# Mutating an antibody Fv against a knottin-like target

The target is a knottin scorpion toxin-like domain-containing protein from Caryophyllales.

Target sequence (residues unprefixed): MKHQVKPFAAIFIMLLLTLASEARMCKRPSQKFRGLCTRDTNCVSVCATEGYANGDCHGLRRRCICSKPCP

Starting Fv (chains H: and L:, each numbered sequentially): VH: EVKLHQSGAELVNPGASVKISCKAPGYTFTYNNTEWVKQRPGHGLEWIGEININKGKTNYNEKFKDKATFTADTSSNTAYMQLSSLTSDDSAVYYCAKVVAIYWGQGTTVTVSS VL: DIELTQSPSSMYASLGERVTITCKASQDISFYVNWFQQKPGKSPKTLIYHADLLFDGVPSRFSGSGSGQDYSLIISSLEFEDMGIYYCLQNYSNPLTFGGGTKLELK

Here is the predicted structure of the unmutated complex.
Amino acid sequence: MKHQVKPFAAIFIMLLLTLASEARMCKRPSQKFRGLCTRDTNCVSVCATEGYANGDCHGLRRRCICSKPCP
Amino acid sequence: EVKLHQSGAELVNPGASVKISCKAPGYTFTYNNTEWVKQRPGHGLEWIGEININKGKTNYNEKFKDKATFTADTSSNTAYMQLSSLTSDDSAVYYCAKVVAIYWGQGTTVTVSS
Amino acid sequence: DIELTQSPSSMYASLGERVTITCKASQDISFYVNWFQQKPGKSPKTLIYHADLLFDGVPSRFSGSGSGQDYSLIISSLEFEDMGIYYCLQNYSNPLTFGGGTKLELK
Repeated sequence: MKHQVKPFAAIFIMLLLTLASEARMCKRPSQKFRGLCTRDTNCVSVCATEGYANGDCHGLRRRCICSKPCP
Repeated sequence: EVKLHQSGAELVNPGASVKISCKAPGYTFTYNNTEWVKQRPGHGLEWIGEININKGKTNYNEKFKDKATFTADTSSNTAYMQLSSLTSDDSAVYYCAKVVAIYWGQGTTVTVSS
Repeated sequence: DIELTQSPSSMYASLGERVTITCKASQDISFYVNWFQQKPGKSPKTLIYHADLLFDGVPSRFSGSGSGQDYSLIISSLEFEDMGIYYCLQNYSNPLTFGGGTKLELK
């Protein structure tokens, strides 16, 4: 019983730590991206010049949203 | 700050295969496709295709589907392109690129002896 | 495949001259255009991406414009170091395709 709980709890804690790290993302709409966002890669490139490590098309892939780990 | 480093020049016999590598050790973007481009005088630049380093998913230009094979090593963030059944038409400079051809490698010259 | 027609194929220009290079796509590519420079024996260097965004470290004399099918690279005042070949590429859809290039030589 205790051994089953320990491995499960360790896996759960690792999952929680992973989720907490990802939950610290700072996001904003790209200020420079023009046109419909149809490919994440183009959004990534525009967001990089705005100081963001990532970019994703959101809302049926229409808006370019930039993201980076929060300071 | 993104730097792509390709393996060195290759001189190979017709009918052989060659494998070119592309490392991106400073690459931190979540989107992690590596794209491959061929350049020859008189034929311009041609997109060969791409591979997602993390997932292994490939997209090939139909023109190169029977010529090129992409693989990747996620742990070293390295992409590979193998060119098979080499002919003189395969003599070219091959580039890797990332972020939809924003960042470019230094190129790998392949010379197929005739 | 989306075809890109680049004009001119080559040109001579004087230092300080305004240079315009055009790229016409066979369909609307919605600003999904990059411009890059390649000097002899060197790898491509991105100048402009997403039609009009200046890549980090590129001199401000470079600019891009256009929409729909018609795009341009502009050098406001040509410098000696701008000699080379200029290419457009589209990343609207696969396969990515390239213009034929414009060789820019100084008078």

All structures and effects on binding are computational predictions, not measurements.

## Rim contacts and the N42 site

Judged against the starting sequence, the combination of H:T30→H, L:F31→E, L:N91→Q and L:Y92→Q confers greatly diminished predicted binding. The complex cannot be modelled reliably, leaving the cause open. Originally, H:T30 hydrogen-bonds to N54 and L:N91 to N42, bonds that longer side chains may disrupt.

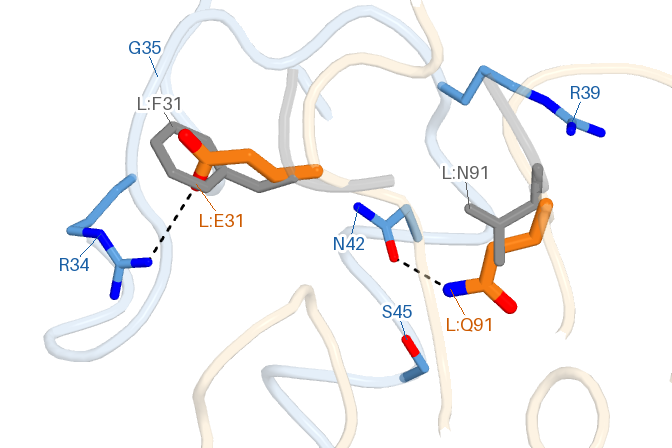
L:N91→Q and L:F31→E near R34, G35, R39 and N42, with old side chains gray, new ones orange and target residues blue. In every panel, a dashed line is a polar contact in that particular model; the text follows the consensus of the predictions, so the two can differ.

With H:F29→Y, H:Y31→L, L:H50→Q and L:L53→V, predicted binding goes down sharply. No dependable structure emerges. In the parent sequence, L:H50 and L:L53 together cover V46, which a polar glutamine and a shorter valine might leave exposed.

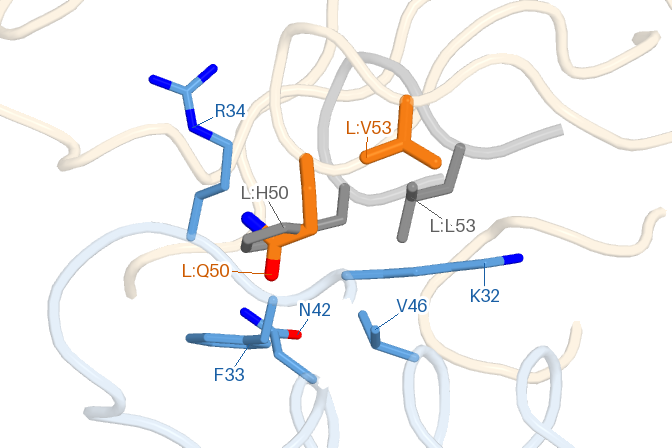
L:H50→Q and L:L53→V near K32, F33, R34 and V46.

The effect of H:E50→W, L:L53→I and L:N91→D is to lower predicted affinity greatly. The binding mode is uncertain, but tryptophan replaces an acid near R39 with a bulky ring, plausibly a poor neighbour for that arginine.

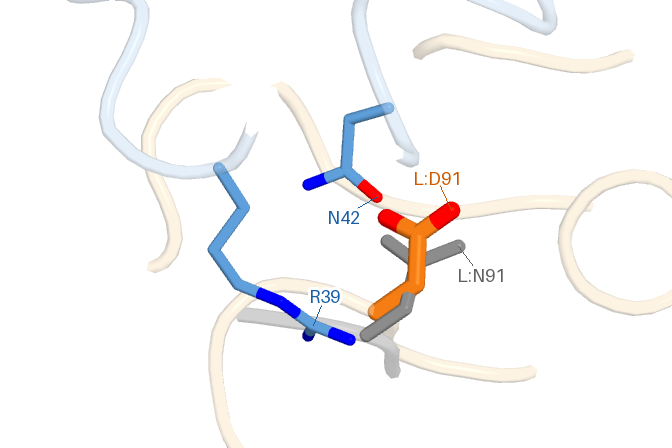
L:N91→D beside R39 and N42.

## The helix face and the K32–G35 loop

The design carrying H:V99→L and L:F31→Y shows a predicted affinity gain and becomes the parent sequence. The leucine keeps contact with S45 but gives up V44, while the tyrosine lies against R34 and G35 as phenylalanine did. The L:Y92 backbone gains a hydrogen bond to R39, but the contacts do not clearly explain the improvement.

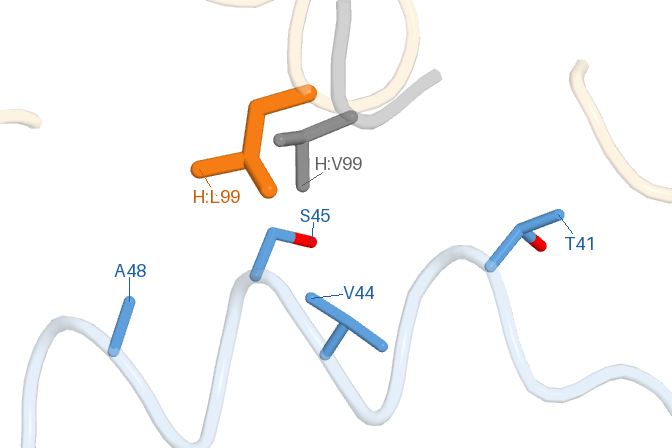
H:V99→L beside T41, V44, S45 and A48.

With H:F29→M, L:H50→M, L:D52→E and L:N94→Q, the antibody is expected to bind far less avidly. Its placement is unresolved. Methionine cannot reproduce the hydrogen bonds from L:H50 to N42 and the R34 backbone, which may contribute.

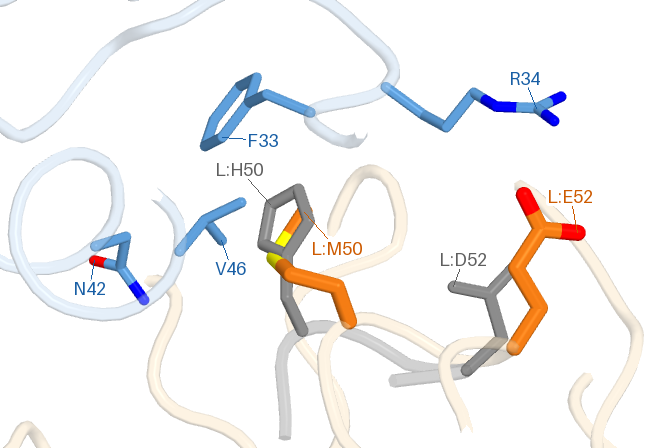
L:H50→M and L:D52→E near F33, R34, N42 and V46.

Introducing H:L99→T, L:H50→W, L:D52→W and L:L53→I brings a steep decline in predicted binding. No trustworthy complex results. The tryptophans may crowd the loop around F33 and R34, where histidine and aspartate previously fit.

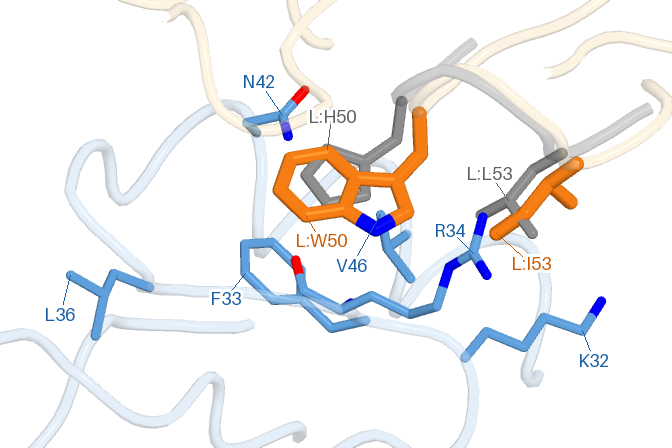
L:H50→W and L:L53→I near K32, F33, R34 and V46.

## CDR1 loops and the start of the helix

Relative to the parent sequence, L:Y32→L, L:V33→L and L:H50→L confer diminished predicted binding. L:L32 retains contact with N42 but loses F33 and the tyrosine's hydrogen bonds to the T38 and R39 backbone. L:L50 keeps only F33, and L:L33, like the valine, makes no lasting contact. Leucine's inability to form side-chain hydrogen bonds is a likely factor.

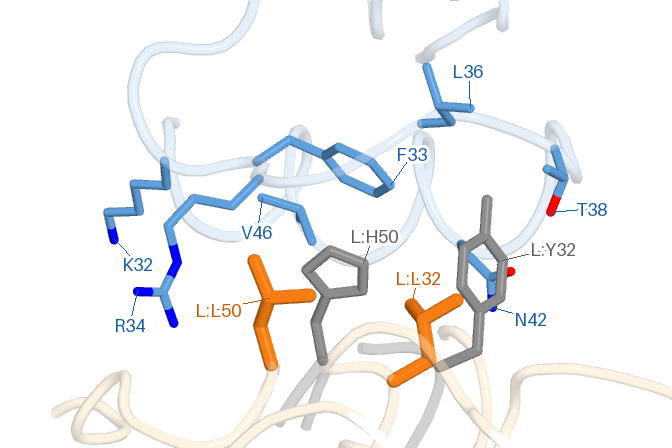
L:Y32→L and L:H50→L near F33, T38, N42 and V46.

With H:T30→S, H:Y31→D, H:V100→A and L:Y32→N, predicted binding goes up substantially, and this design becomes the parent sequence. H:S30 hydrogen-bonds to N54, while H:D31 and the H:A100 backbone bond to T41. L:N32 trades the tyrosine's contacts for a hydrogen bond to N42. Elsewhere, H:E35 and H:E50 gain salt bridges with R39. Smaller side chains may let the polar start of the helix settle closer, though no mutation can be credited alone.

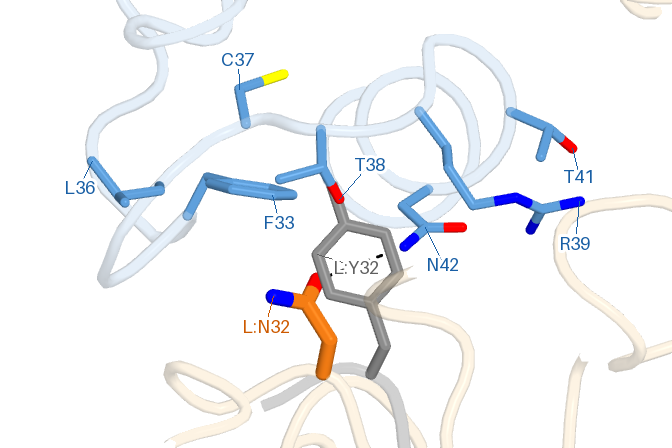
L:Y32→N among F33, L36, T38, R39 and N42.

Together, H:I102→L and L:Y31→V lower predicted affinity markedly. H:L102 meets S45 more fully, but L:V31 reaches only R34, whereas the ring also covered G35. The H:E35 salt bridge and the H:A100 bond to T41 disappear too. A flat ring may suit the exposed backbone at glycine better than a short, branched side chain.

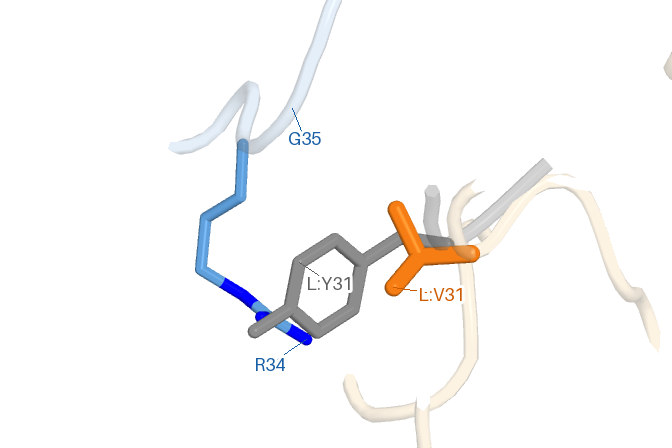
L:Y31→V beside R34 and G35.

## Heavy-chain contacts along the helix

The design carrying H:F29→I, H:A100→E and L:H50→D shows a large predicted affinity loss. Its geometry cannot be established. H:A100 sits against T41 and N42, where a long, charged glutamate may lack room.

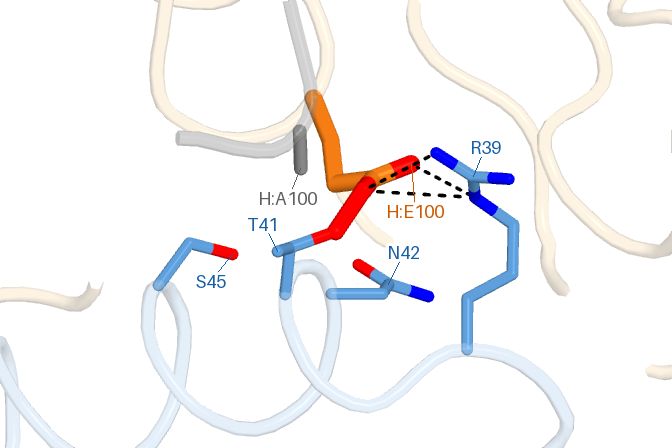
H:A100→E near R39, T41, N42 and S45.

With H:F29→Q, H:D31→S and H:E50→S, the antibody is expected to bind about as before, and the parent sequence is retained. Glutamine only grazes the target where phenylalanine covered V44 and A48, and H:S50 forfeits a salt bridge to R39. H:S31 contacts D40 and hydrogen-bonds to the T41 backbone. Either this compensates, or the lost contacts matter little.

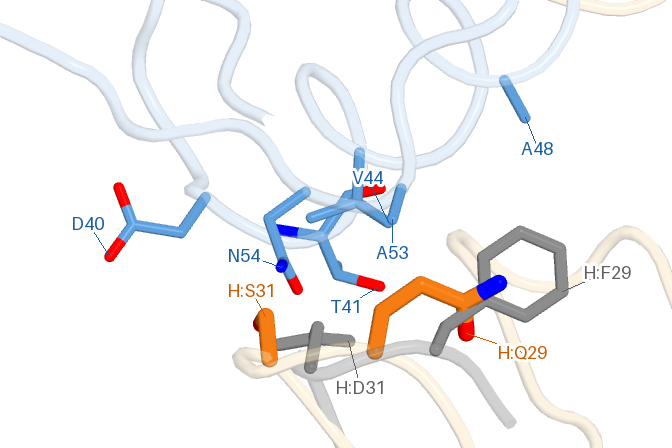
H:D31→S and H:F29→Q near D40, T41, V44 and A48.

Introducing H:L99→F, H:A100→Y, L:Y49→S and L:N94→F produces a large decline in predicted binding. The new rings find contacts on the helix, but the antibody shifts, pulling H:F29 off V44 and A48 and breaking the H:S30 bond to N54. L:S49 only skims a surface that tyrosine covered. Added bulk in CDR-H3 may force the displacement.

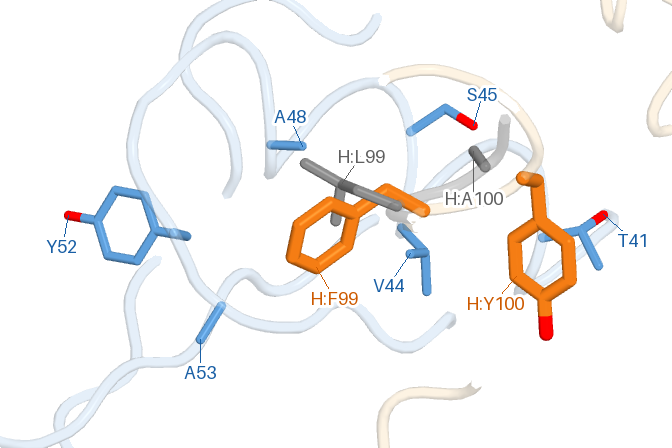
H:L99→F and H:A100→Y near T41, V44, S45 and A48, with the old binder superimposed on the new pose.

Compared with the parent sequence, H:L99→M, L:H50→S and L:L96→Y confer much weaker predicted binding. Without a reliable structure, any explanation is tentative. Serine is probably too short to span F33 and V46 as histidine does, and tyrosine may crowd R39.

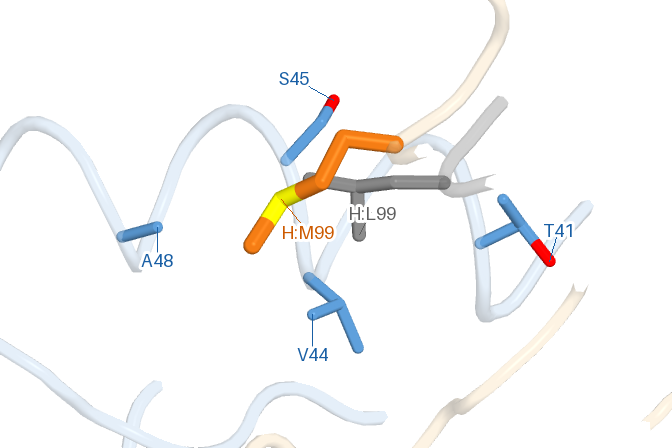
H:L99→M beside T41, V44, S45 and A48.

## Light-chain contacts along F33–T38

With H:A101→F, L:N32→F, L:D52→S and L:S93→K, predicted binding falls steeply. L:F32 rests against F33 and N42 but lacks asparagine's hydrogen bond, and L:S52 replaces the R34 salt bridge with a hydrogen bond. The other mutated positions make no lasting contact before or after. H:D31 also ends up near the like-charged D40, so rearrangement and repulsion may both contribute.

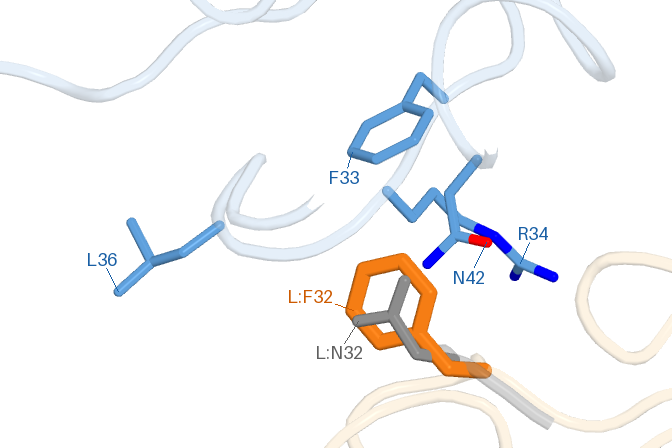
L:N32→F near F33, R34, L36 and N42.

The effect of L:D52→S, L:F55→K and L:Y92→F is to raise predicted affinity, and these mutations are kept. L:F92 preserves the tyrosine's contacts with T38 and adds a hydrophobic one with L36. L:N32 gains a bond to the L36 backbone, and L:L96 meets R39. Neither L:S52 nor L:K55 steadily touches the target, suggesting that the R34 salt bridge is dispensable here.

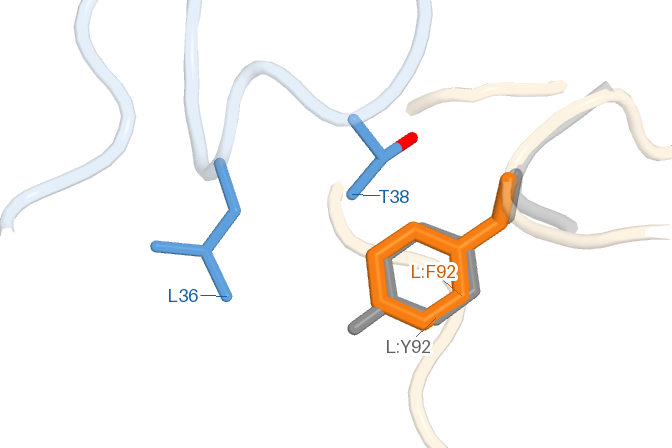
L:Y92→F beside L36 and T38.

## The whole interface

The best design, predicted to bind far better than the start, carries H:T30→S, H:Y31→D, H:V99→L, H:V100→A, L:F31→Y, L:Y32→N, L:D52→S, L:F55→K and L:Y92→F.

Final sequence: VH: EVKLHQSGAELVNPGASVKISCKAPGYTFSDNNTEWVKQRPGHGLEWIGEININKGKTNYNEKFKDKATFTADTSSNTAYMQLSSLTSDDSAVYYCAKLAAIYWGQGTTVTVSS VL: DIELTQSPSSMYASLGERVTITCKASQDISYNVNWFQQKPGKSPKTLIYHASLLKDGVPSRFSGSGSGQDYSLIISSLEFEDMGIYYCLQNFSNPLTFGGGTKLELK

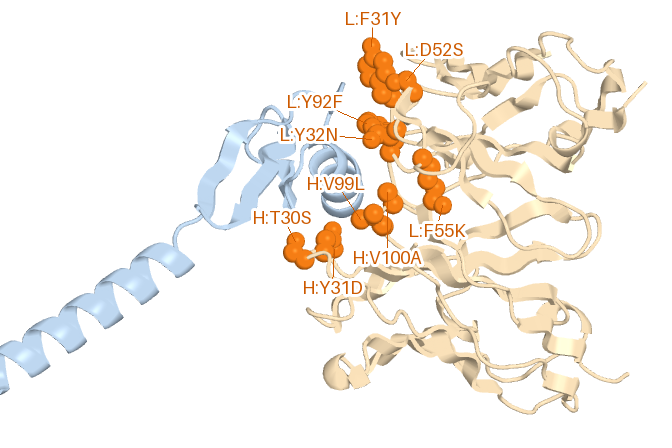
The final complex, with the target pale blue, the binder pale orange and mutated side chains as orange spheres.

Because mutations always come in groups, preferences at individual positions are inferred. The predictions favor compact hydrogen-bonding partners for T41 and N42: H:A100 through its backbone, and asparagines L:N32 and L:N91. Nearby, they favor small polar residues such as H:S30 and H:D31, and acids facing R39 (H:E35 and H:E50), although H:E50 appears replaceable.

Around this polar centre, they favor leucine H:L99 against V44 and S45, and rings at L:Y31 over R34 and G35, L:Y49 along the helix, and L:F92 against L36 and T38. L:H50 combines contact with F33 and V46 with a bond to the R34 backbone, and every design replacing it fares worse.

The predictions argue against bulky or charged replacements for H:A100, hydrophobic replacements for L:N32, and shrinking the rings at L:Y31 or L:Y49.